# Mutational analysis of a minibinder against a NADAR domain-containing protein

The target was a NADAR domain-containing protein.

Target sequence: MSINEPATHEHNDAATDSARRPRDVAELIERMRLGVRTKFVFFWGHRPERDGSPGRGCLSQWWPAPFAAHEHVFATAEHYMMWRKARLFGDEETAERILAAEHPHRAKALGREVRGFDQQEWERERFAAVVAGNVAKFAQHEEPRRFLRDTGDRVLVEASPRDRVWGIGLAADDPAAGDPERWPGLNLLGFALVEARETLREREPTG

Starting minibinder sequence: MSEEQREVIEYIIADLALGEGTAKSLASAVKEKGLFDEKTEEELLKMIYAAKADPKVKKIVVEKLNKILDNN

Backbone model:
């Protein structure tokens, strides 16, 4: 922020962009350095609350909330992501097996069998695939949708001690979990859920 | 307990509480090759089939599975 920025009297891109939701770790760090108040919701796993309500478990790719997309029904967001992976690489046989998988553990295993797989291409496409799956999931399930909406503007953080792609590679109780500059992981699931939250908010009729 | 074992147990709990999975579907997750030892697999299968057959047993099974997660 300096007098050399392109900002004008009516122009507020730089100033108001500090209020924009972060889409990756770099944007999150920049927001925090600008002094934007940042609050976190840490989640890991798909365990329901003791009363059976969704809670943070509904943020998991493995939450059992079937949803329709692309003229198919996906048992979980994990099925959707693996199906999108198989489709991306033209592996229609594996795509069919993923749709028929009885549980997300099997869908995940099938995703590792996708033929024609290219890591760089998957890395370019996986974020959008996970956003789209979660938009459909949360649009079609009222209790999970309400939970997601009620997280407000908090940054969603998958506190997986081992997953450095979809999570931060740290448990929620790690002292570094609140400091994105110290995260080993990309938190792609957390940011994808923030995008889904915003997409659904934009689709809501004004009150 | 391994992360994969935990993930499957959490899925069973979630499906019993809110999902529409069949006993067969949940059983197939437990039977994945090498995931659980034979004794644990047998116990989980008994719990799944009992929980799907009787709503009163479902609550008891969910409590037992939650304790397994809590103690690990």

All structures and changes in binding described here were predicted by computation, and none was measured.

## 1. Position 69

The first step introduced p.Leu69Tyr into helix 4 of the binder, where the leucine rested against the target's Arg47. The variant ranked worse than the starting design and was set aside. It could not be placed on the target with confidence, so its contacts were unknown. The larger, more rigid tyrosine may have fitted poorly beside the arginine.

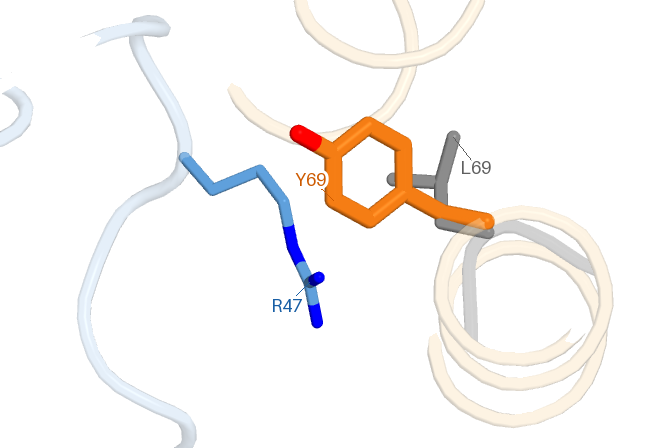
Binder mutation p.Leu69Tyr beside target Arg47, with the old side chain in gray, the new one in orange and target residues in blue, as in all close-ups. Throughout, dashed lines are the polar contacts of just the one model drawn; the text follows the consensus of the predictions, so the two can differ.

## 2. Position 25

In helix 2, p.Ser25Ala replaced a serine that hydrogen-bonded to the backbone of target Glu102. This mutation was predicted to strengthen binding greatly, and the variant became the running best. The alanine only grazed target Glu102 and His103. Alanine favors helices and has no hydroxyl to strip of water, which may have helped in this design, but the contacts did not explain so large a gain.

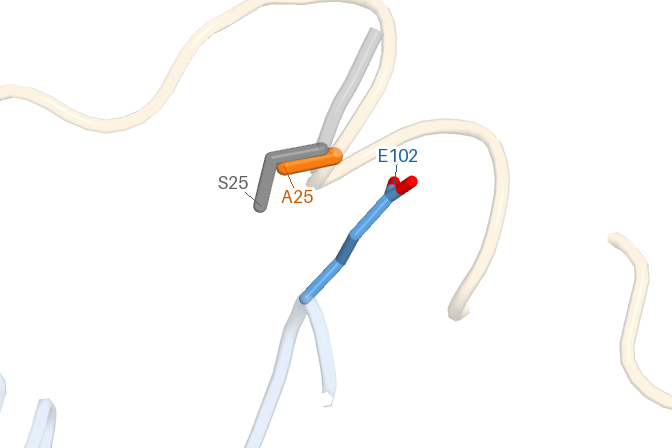
Binder mutation p.Ser25Ala next to target Glu102.

## 3. Positions 17, 28 and 66

This step combined p.Ala17Lys, p.Ser28Asn and p.Asn66Asp. Ala17 in helix 1 lay at the edge of contact with target Pro48, and Ser28 in helix 2 hydrogen-bonded to target Glu102 and His103. Asn66 in helix 4 packed against target Arg47 and formed hydrogen bonds with it, including one involving backbone.

The combination was computed to be highly unfavorable and was discarded. No reliable model of the complex emerged. Crowding by the lysine or disruption of the serine's hydrogen bonds was plausible, but no single mutation could be blamed.

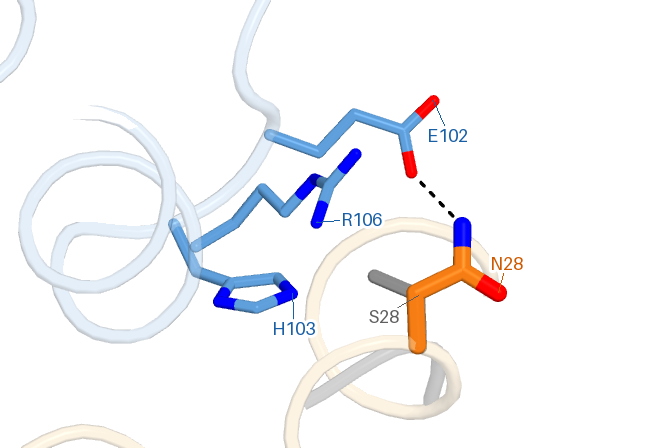
Binder mutation p.Ser28Asn with target Glu102, His103 and Arg106.

## 4. Position 29

Ala29 in helix 2, which lay against target His103 and shared a backbone hydrogen bond with it, was enlarged by p.Ala29Leu. Predicted binding was essentially unchanged, and the running best was retained.

The leucine reached both His103 and His105, but the backbone hydrogen bond was absent. Packing was also lost between binder Val8 and target His105, binder Glu32 and target His103, and binder Asn66 and target Arg47. The added nonpolar contact may simply have offset these losses.

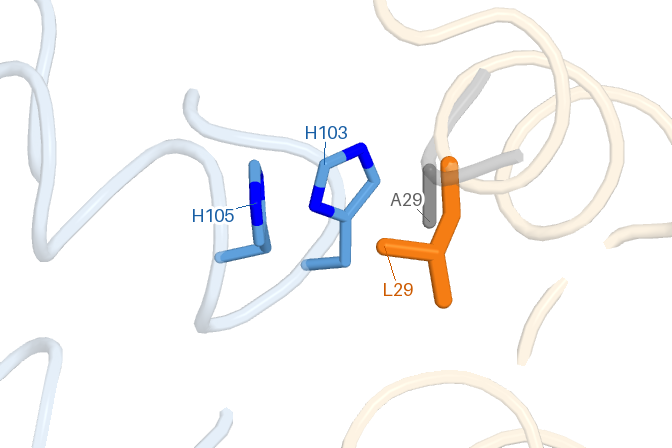
Binder mutation p.Ala29Leu with target His103 and His105.

## 5. Positions 7, 29 and 66

Here p.Glu7Phe was made together with p.Ala29Leu and p.Asn66Asp. Glu7 in helix 1 packed against target His46 and Trp62 and had a backbone hydrogen bond with His46. Ala29 contacted target His103, and Asn66 contacted target Arg47. The variant was predicted to improve binding, and all three mutations were carried forward.

Phe7 kept the glutamate's contacts and extended them to target Trp44 and Gly45. Leu29 again spanned the target's His103 and His105, while binder Val8 lost its contact with His105. Asp66 kept the backbone hydrogen bond and formed a salt bridge with Arg47.

An aromatic ring is a natural partner for tryptophan and histidine, as a carboxylate is for arginine. Since p.Ala29Leu alone had been neutral, the gain probably involved the other mutations, although their contributions could not be separated.

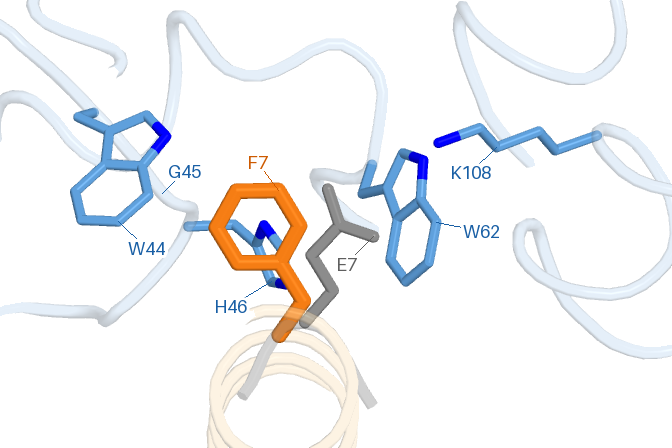
Binder mutation p.Glu7Phe among target Trp44, Gly45, His46, Trp62 and Lys108.

## 6. Positions 18, 28 and 69

The next variant carried p.Leu18Gln, p.Ser28Leu and p.Leu69Lys. In the running best, Leu18 in helix 1 packed against target Trp63, Ser28 hydrogen-bonded to target His103, and Leu69 lay against target Arg47. The variant ranked far worse, and none of its mutations was kept.

Its position on the target was uncertain. Each mutation had a possible cost: glutamine made a hydrophobic contact polar, leucine removed a hydrogen-bonding hydroxyl, and lysine brought positive charge toward an arginine. Which mattered most remained unresolved.

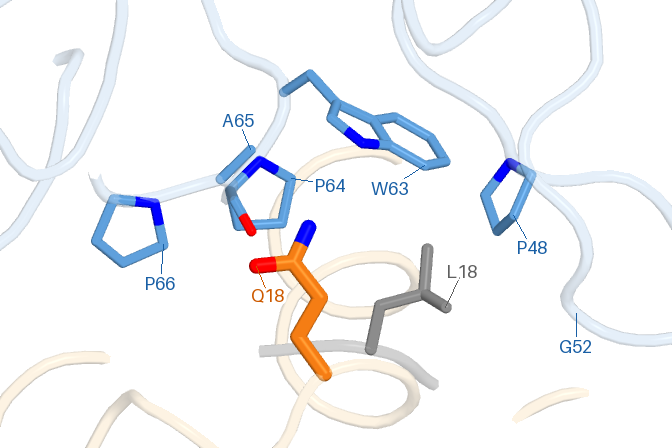
Binder mutation p.Leu18Gln, laid onto the earlier design's pose, near target Pro48, Gly52, Trp63, Pro64 and Pro66.

## 7. Position 25

The mutation p.Ala25Leu enlarged an alanine that by this stage packed against target Glu102. It was predicted to weaken binding severely and was rejected.

The leucine contacted both Glu102 and His103. Elsewhere, binder Glu3 gained packing with target Arg162 and binder Asp66 with target Arg47, whereas binder Phe7 lost contact with target Gly45. These distant changes suggested that the bulkier side chain had shifted the whole binder, so that additional contacts came with a poorer fit.

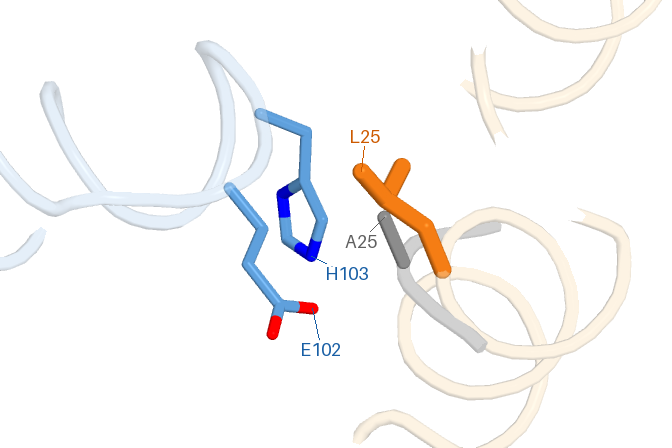
Binder mutation p.Ala25Leu with target Glu102 and His103.

## 8. Position 29

With p.Leu29Phe, an aromatic ring replaced the leucine lying against target His103 and His105. The change was computed to be strongly unfavorable, so Leu29 stayed. No dependable binding arrangement was obtained. Because alanine and leucine had both been accommodated, the broad, rigid ring probably exceeded the space available beside the histidines.

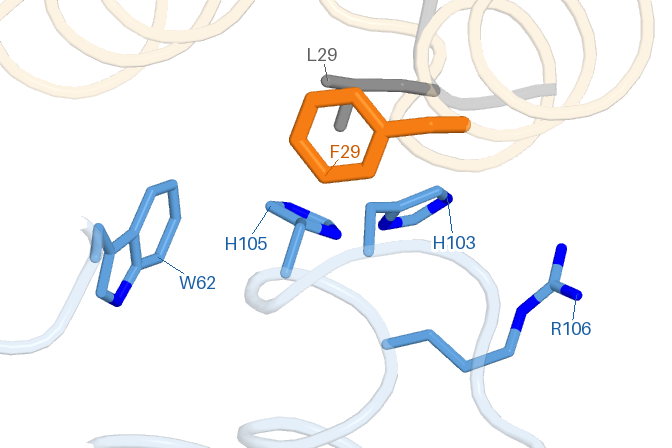
Binder mutation p.Leu29Phe, laid onto the earlier design's pose, with target Trp62, His103, His105 and Arg106.

## 9. Position 66

This step tested p.Asp66Trp, replacing the aspartate that held target Arg47 through a salt bridge and a backbone hydrogen bond. The mutation was predicted to impair binding and was not adopted.

The tryptophan spread across target Arg47, Pro48 and Arg50, and binder Glu63 gained a salt bridge with Arg50. However, both of the aspartate's polar interactions disappeared. Broader packing apparently could not replace the hydrogen bonding to Arg47 that asparagine and aspartate had each supplied.

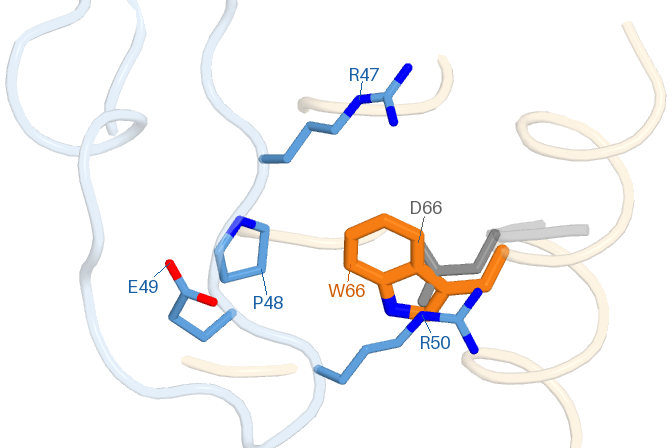
Binder mutation p.Asp66Trp with target Arg47, Pro48, Glu49 and Arg50.

## 10. Position 15

In helix 1, p.Asp15Ser replaced an aspartate that made only marginal contact with target Pro64. The variant ranked better and took over as the running best.

The serine was likewise barely in contact with Pro64, but its neighbors gained packing. Binder Leu18 now reached Pro64, and binder Glu20, in the following loop, reached target Pro64 and Pro66. Removing a charge from beside the nonpolar proline may have let this part of the binder settle closer.

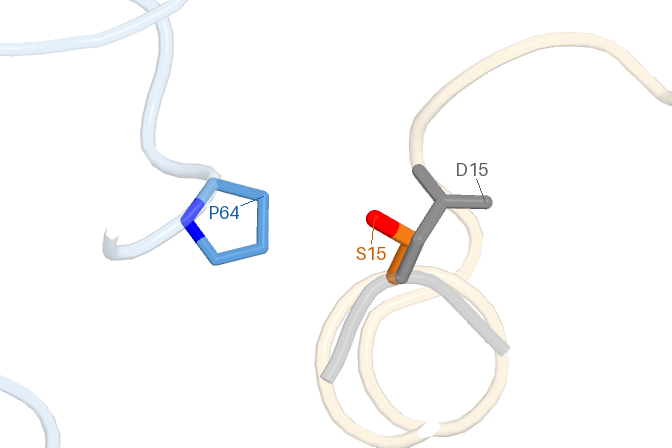
Binder mutation p.Asp15Ser near target Pro64.

## 11. Position 10

The mutation p.Glu10Asp shortened a helix 1 glutamate that hydrogen-bonded to the backbone of target His46 and packed against His46 and Arg47. Although chemically conservative, it was predicted to weaken binding greatly, and the glutamate was kept.

Asp10 preserved those contacts and added a salt bridge with Arg47. However, binder Ile13 moved its contact from target Pro48 to Arg47, and binder Ala14 lost its packing against target Pro48 and Trp63. The shorter side chain may have maintained its polar contacts only by drawing the helix away from its hydrophobic seat.

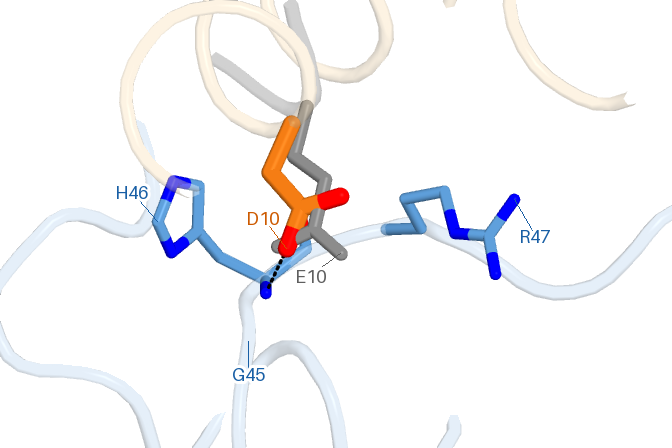
Binder mutation p.Glu10Asp with target Gly45, His46 and Arg47.

## 12. Position 25

The mutation p.Ala25Ser restored the original serine where alanine packed against target Glu102. The variant ranked about level with the running best, which therefore kept Ala25.

The serine also packed against Glu102, without recovering its original hydrogen bond. Alanine's large earlier advantage thus seemed to depend on the surrounding sequence and could not be put down to a general intolerance of hydroxyl groups. Taken with the leucine result, this pointed to small size as the consistent requirement.

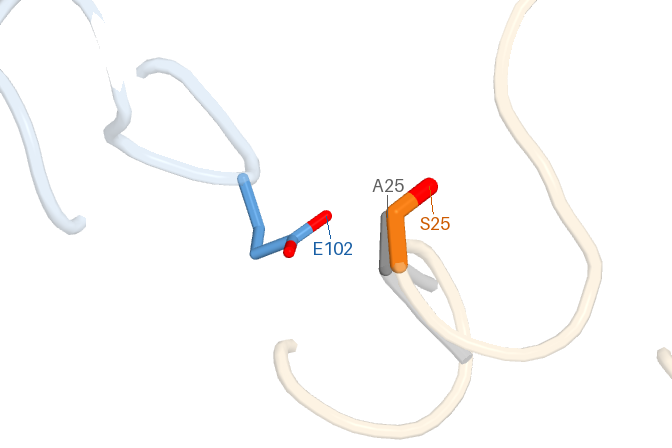
Binder mutation p.Ala25Ser next to target Glu102.

## 13. Position 18

Leu18, now resting on target Trp63 and Pro64, was replaced through p.Leu18Lys. The mutation was computed to be unfavorable and was dropped. Lysine contacted the same residues, so the difference probably lay in its chemistry: a flexible, charged chain covers a nonpolar surface less well than leucine. The glutamine variant in step 6 was consistent with this reading, although it had carried other mutations.

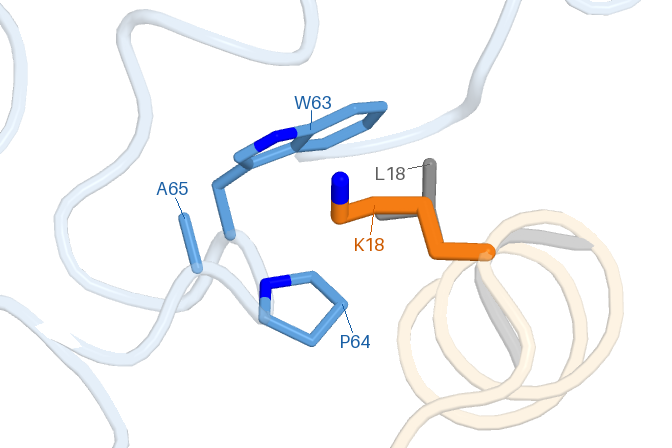
Binder mutation p.Leu18Lys with target Trp63, Pro64 and Ala65.

## 14. Position 10

The mutation p.Glu10Gln removed the charge, while keeping the length, of the glutamate that contacted target His46 and Arg47. It was predicted to impair binding, leaving the running best in place.

Gln10 retained the packing and the hydrogen bond to the His46 backbone. Elsewhere, binder Phe7 lost contact with target Gly45, and binder Ser28 lost its hydrogen bond to target His103. Together with step 11, this suggested that both negative charge and reach mattered, with shortening the more costly change.

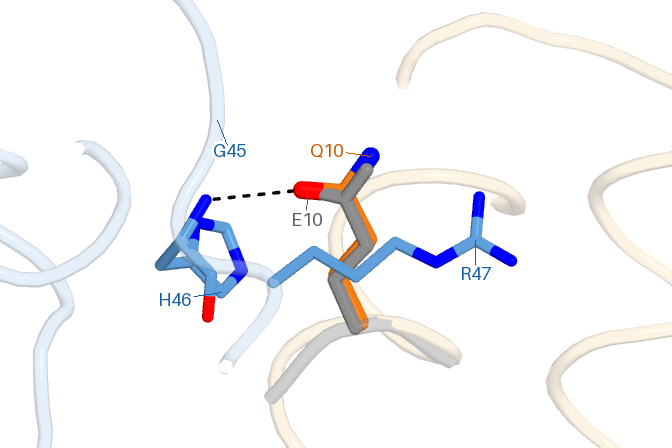
Binder mutation p.Glu10Gln with target Gly45, His46 and Arg47.

## 15. Position 11

In helix 1, p.Tyr11Asp replaced a tyrosine that packed among target Trp62, Pro64, His103 and Pro104 and had a backbone hydrogen bond with target His46. The variant ranked far worse and was not retained. Its placement was too uncertain for contacts to be assigned. Aspartate would probably have left the tyrosine's space largely empty and put a charge among mostly nonpolar rings.

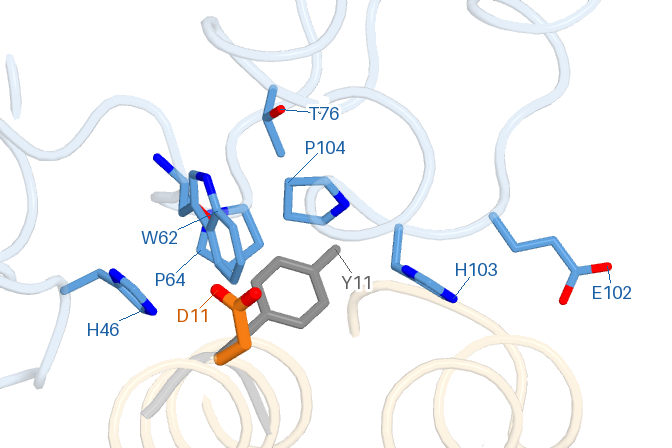
Binder mutation p.Tyr11Asp, laid onto the earlier design's pose, with target His46, Trp62, Pro64, Thr76, Glu102, His103 and Pro104.

## The final design and the preferences of the target

The best design overall came from step 10 and carried p.Glu7Phe, p.Asp15Ser, p.Ser25Ala, p.Ala29Leu and p.Asn66Asp. It ranked far better than the starting design, and its interface was predicted with confidence.

Final minibinder sequence: MSEEQRFVIEYIIASLALGEGTAKALASLVKEKGLFDEKTEEELLKMIYAAKADPKVKKIVVEKLDKILDNN

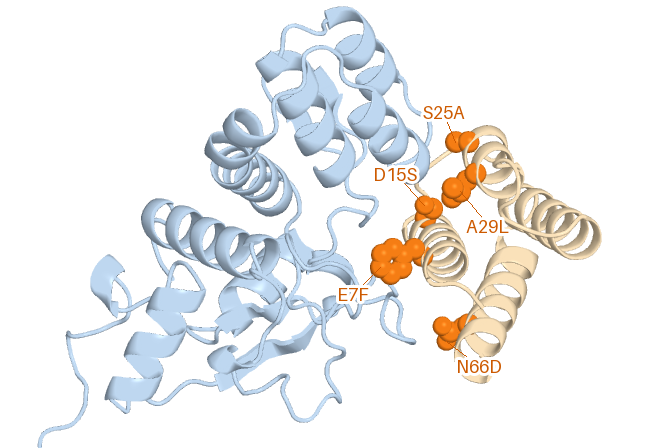
The final complex, with the target in pale blue, the binder in pale orange and side chains that differ from the start as orange spheres.

Helix 1 of the binder carried most of the modelled interface. The predictions favored tyrosine at position 11, bridging the target's Trp62, Pro64, His103 and Pro104, and a design with phenylalanine at position 7, although that mutation was never tested alone. Binder Ile13, Ala14 and Leu18 supplied nonpolar packing across target Pro48, Trp63 and Pro64, and uncharged serine was preferred to aspartate at position 15.

Around target Arg47, the predictions favored glutamate specifically at binder position 10, a compact hydrogen-bonding residue such as aspartate at 66, and leucine over tyrosine at 69. Binder Asp70 added an untested salt bridge. Against target Glu102, His103 and His105, they favored a small residue at binder position 25 and alanine or leucine at 29. Binder Ser28 hydrogen-bonded to His103, but was only ever replaced alongside other residues.

The changes to avoid, according to the predictions, were excess bulk at binder positions 25, 29, 66 and 69, charged replacements at 11 and 18, and shortening or neutralizing Glu10.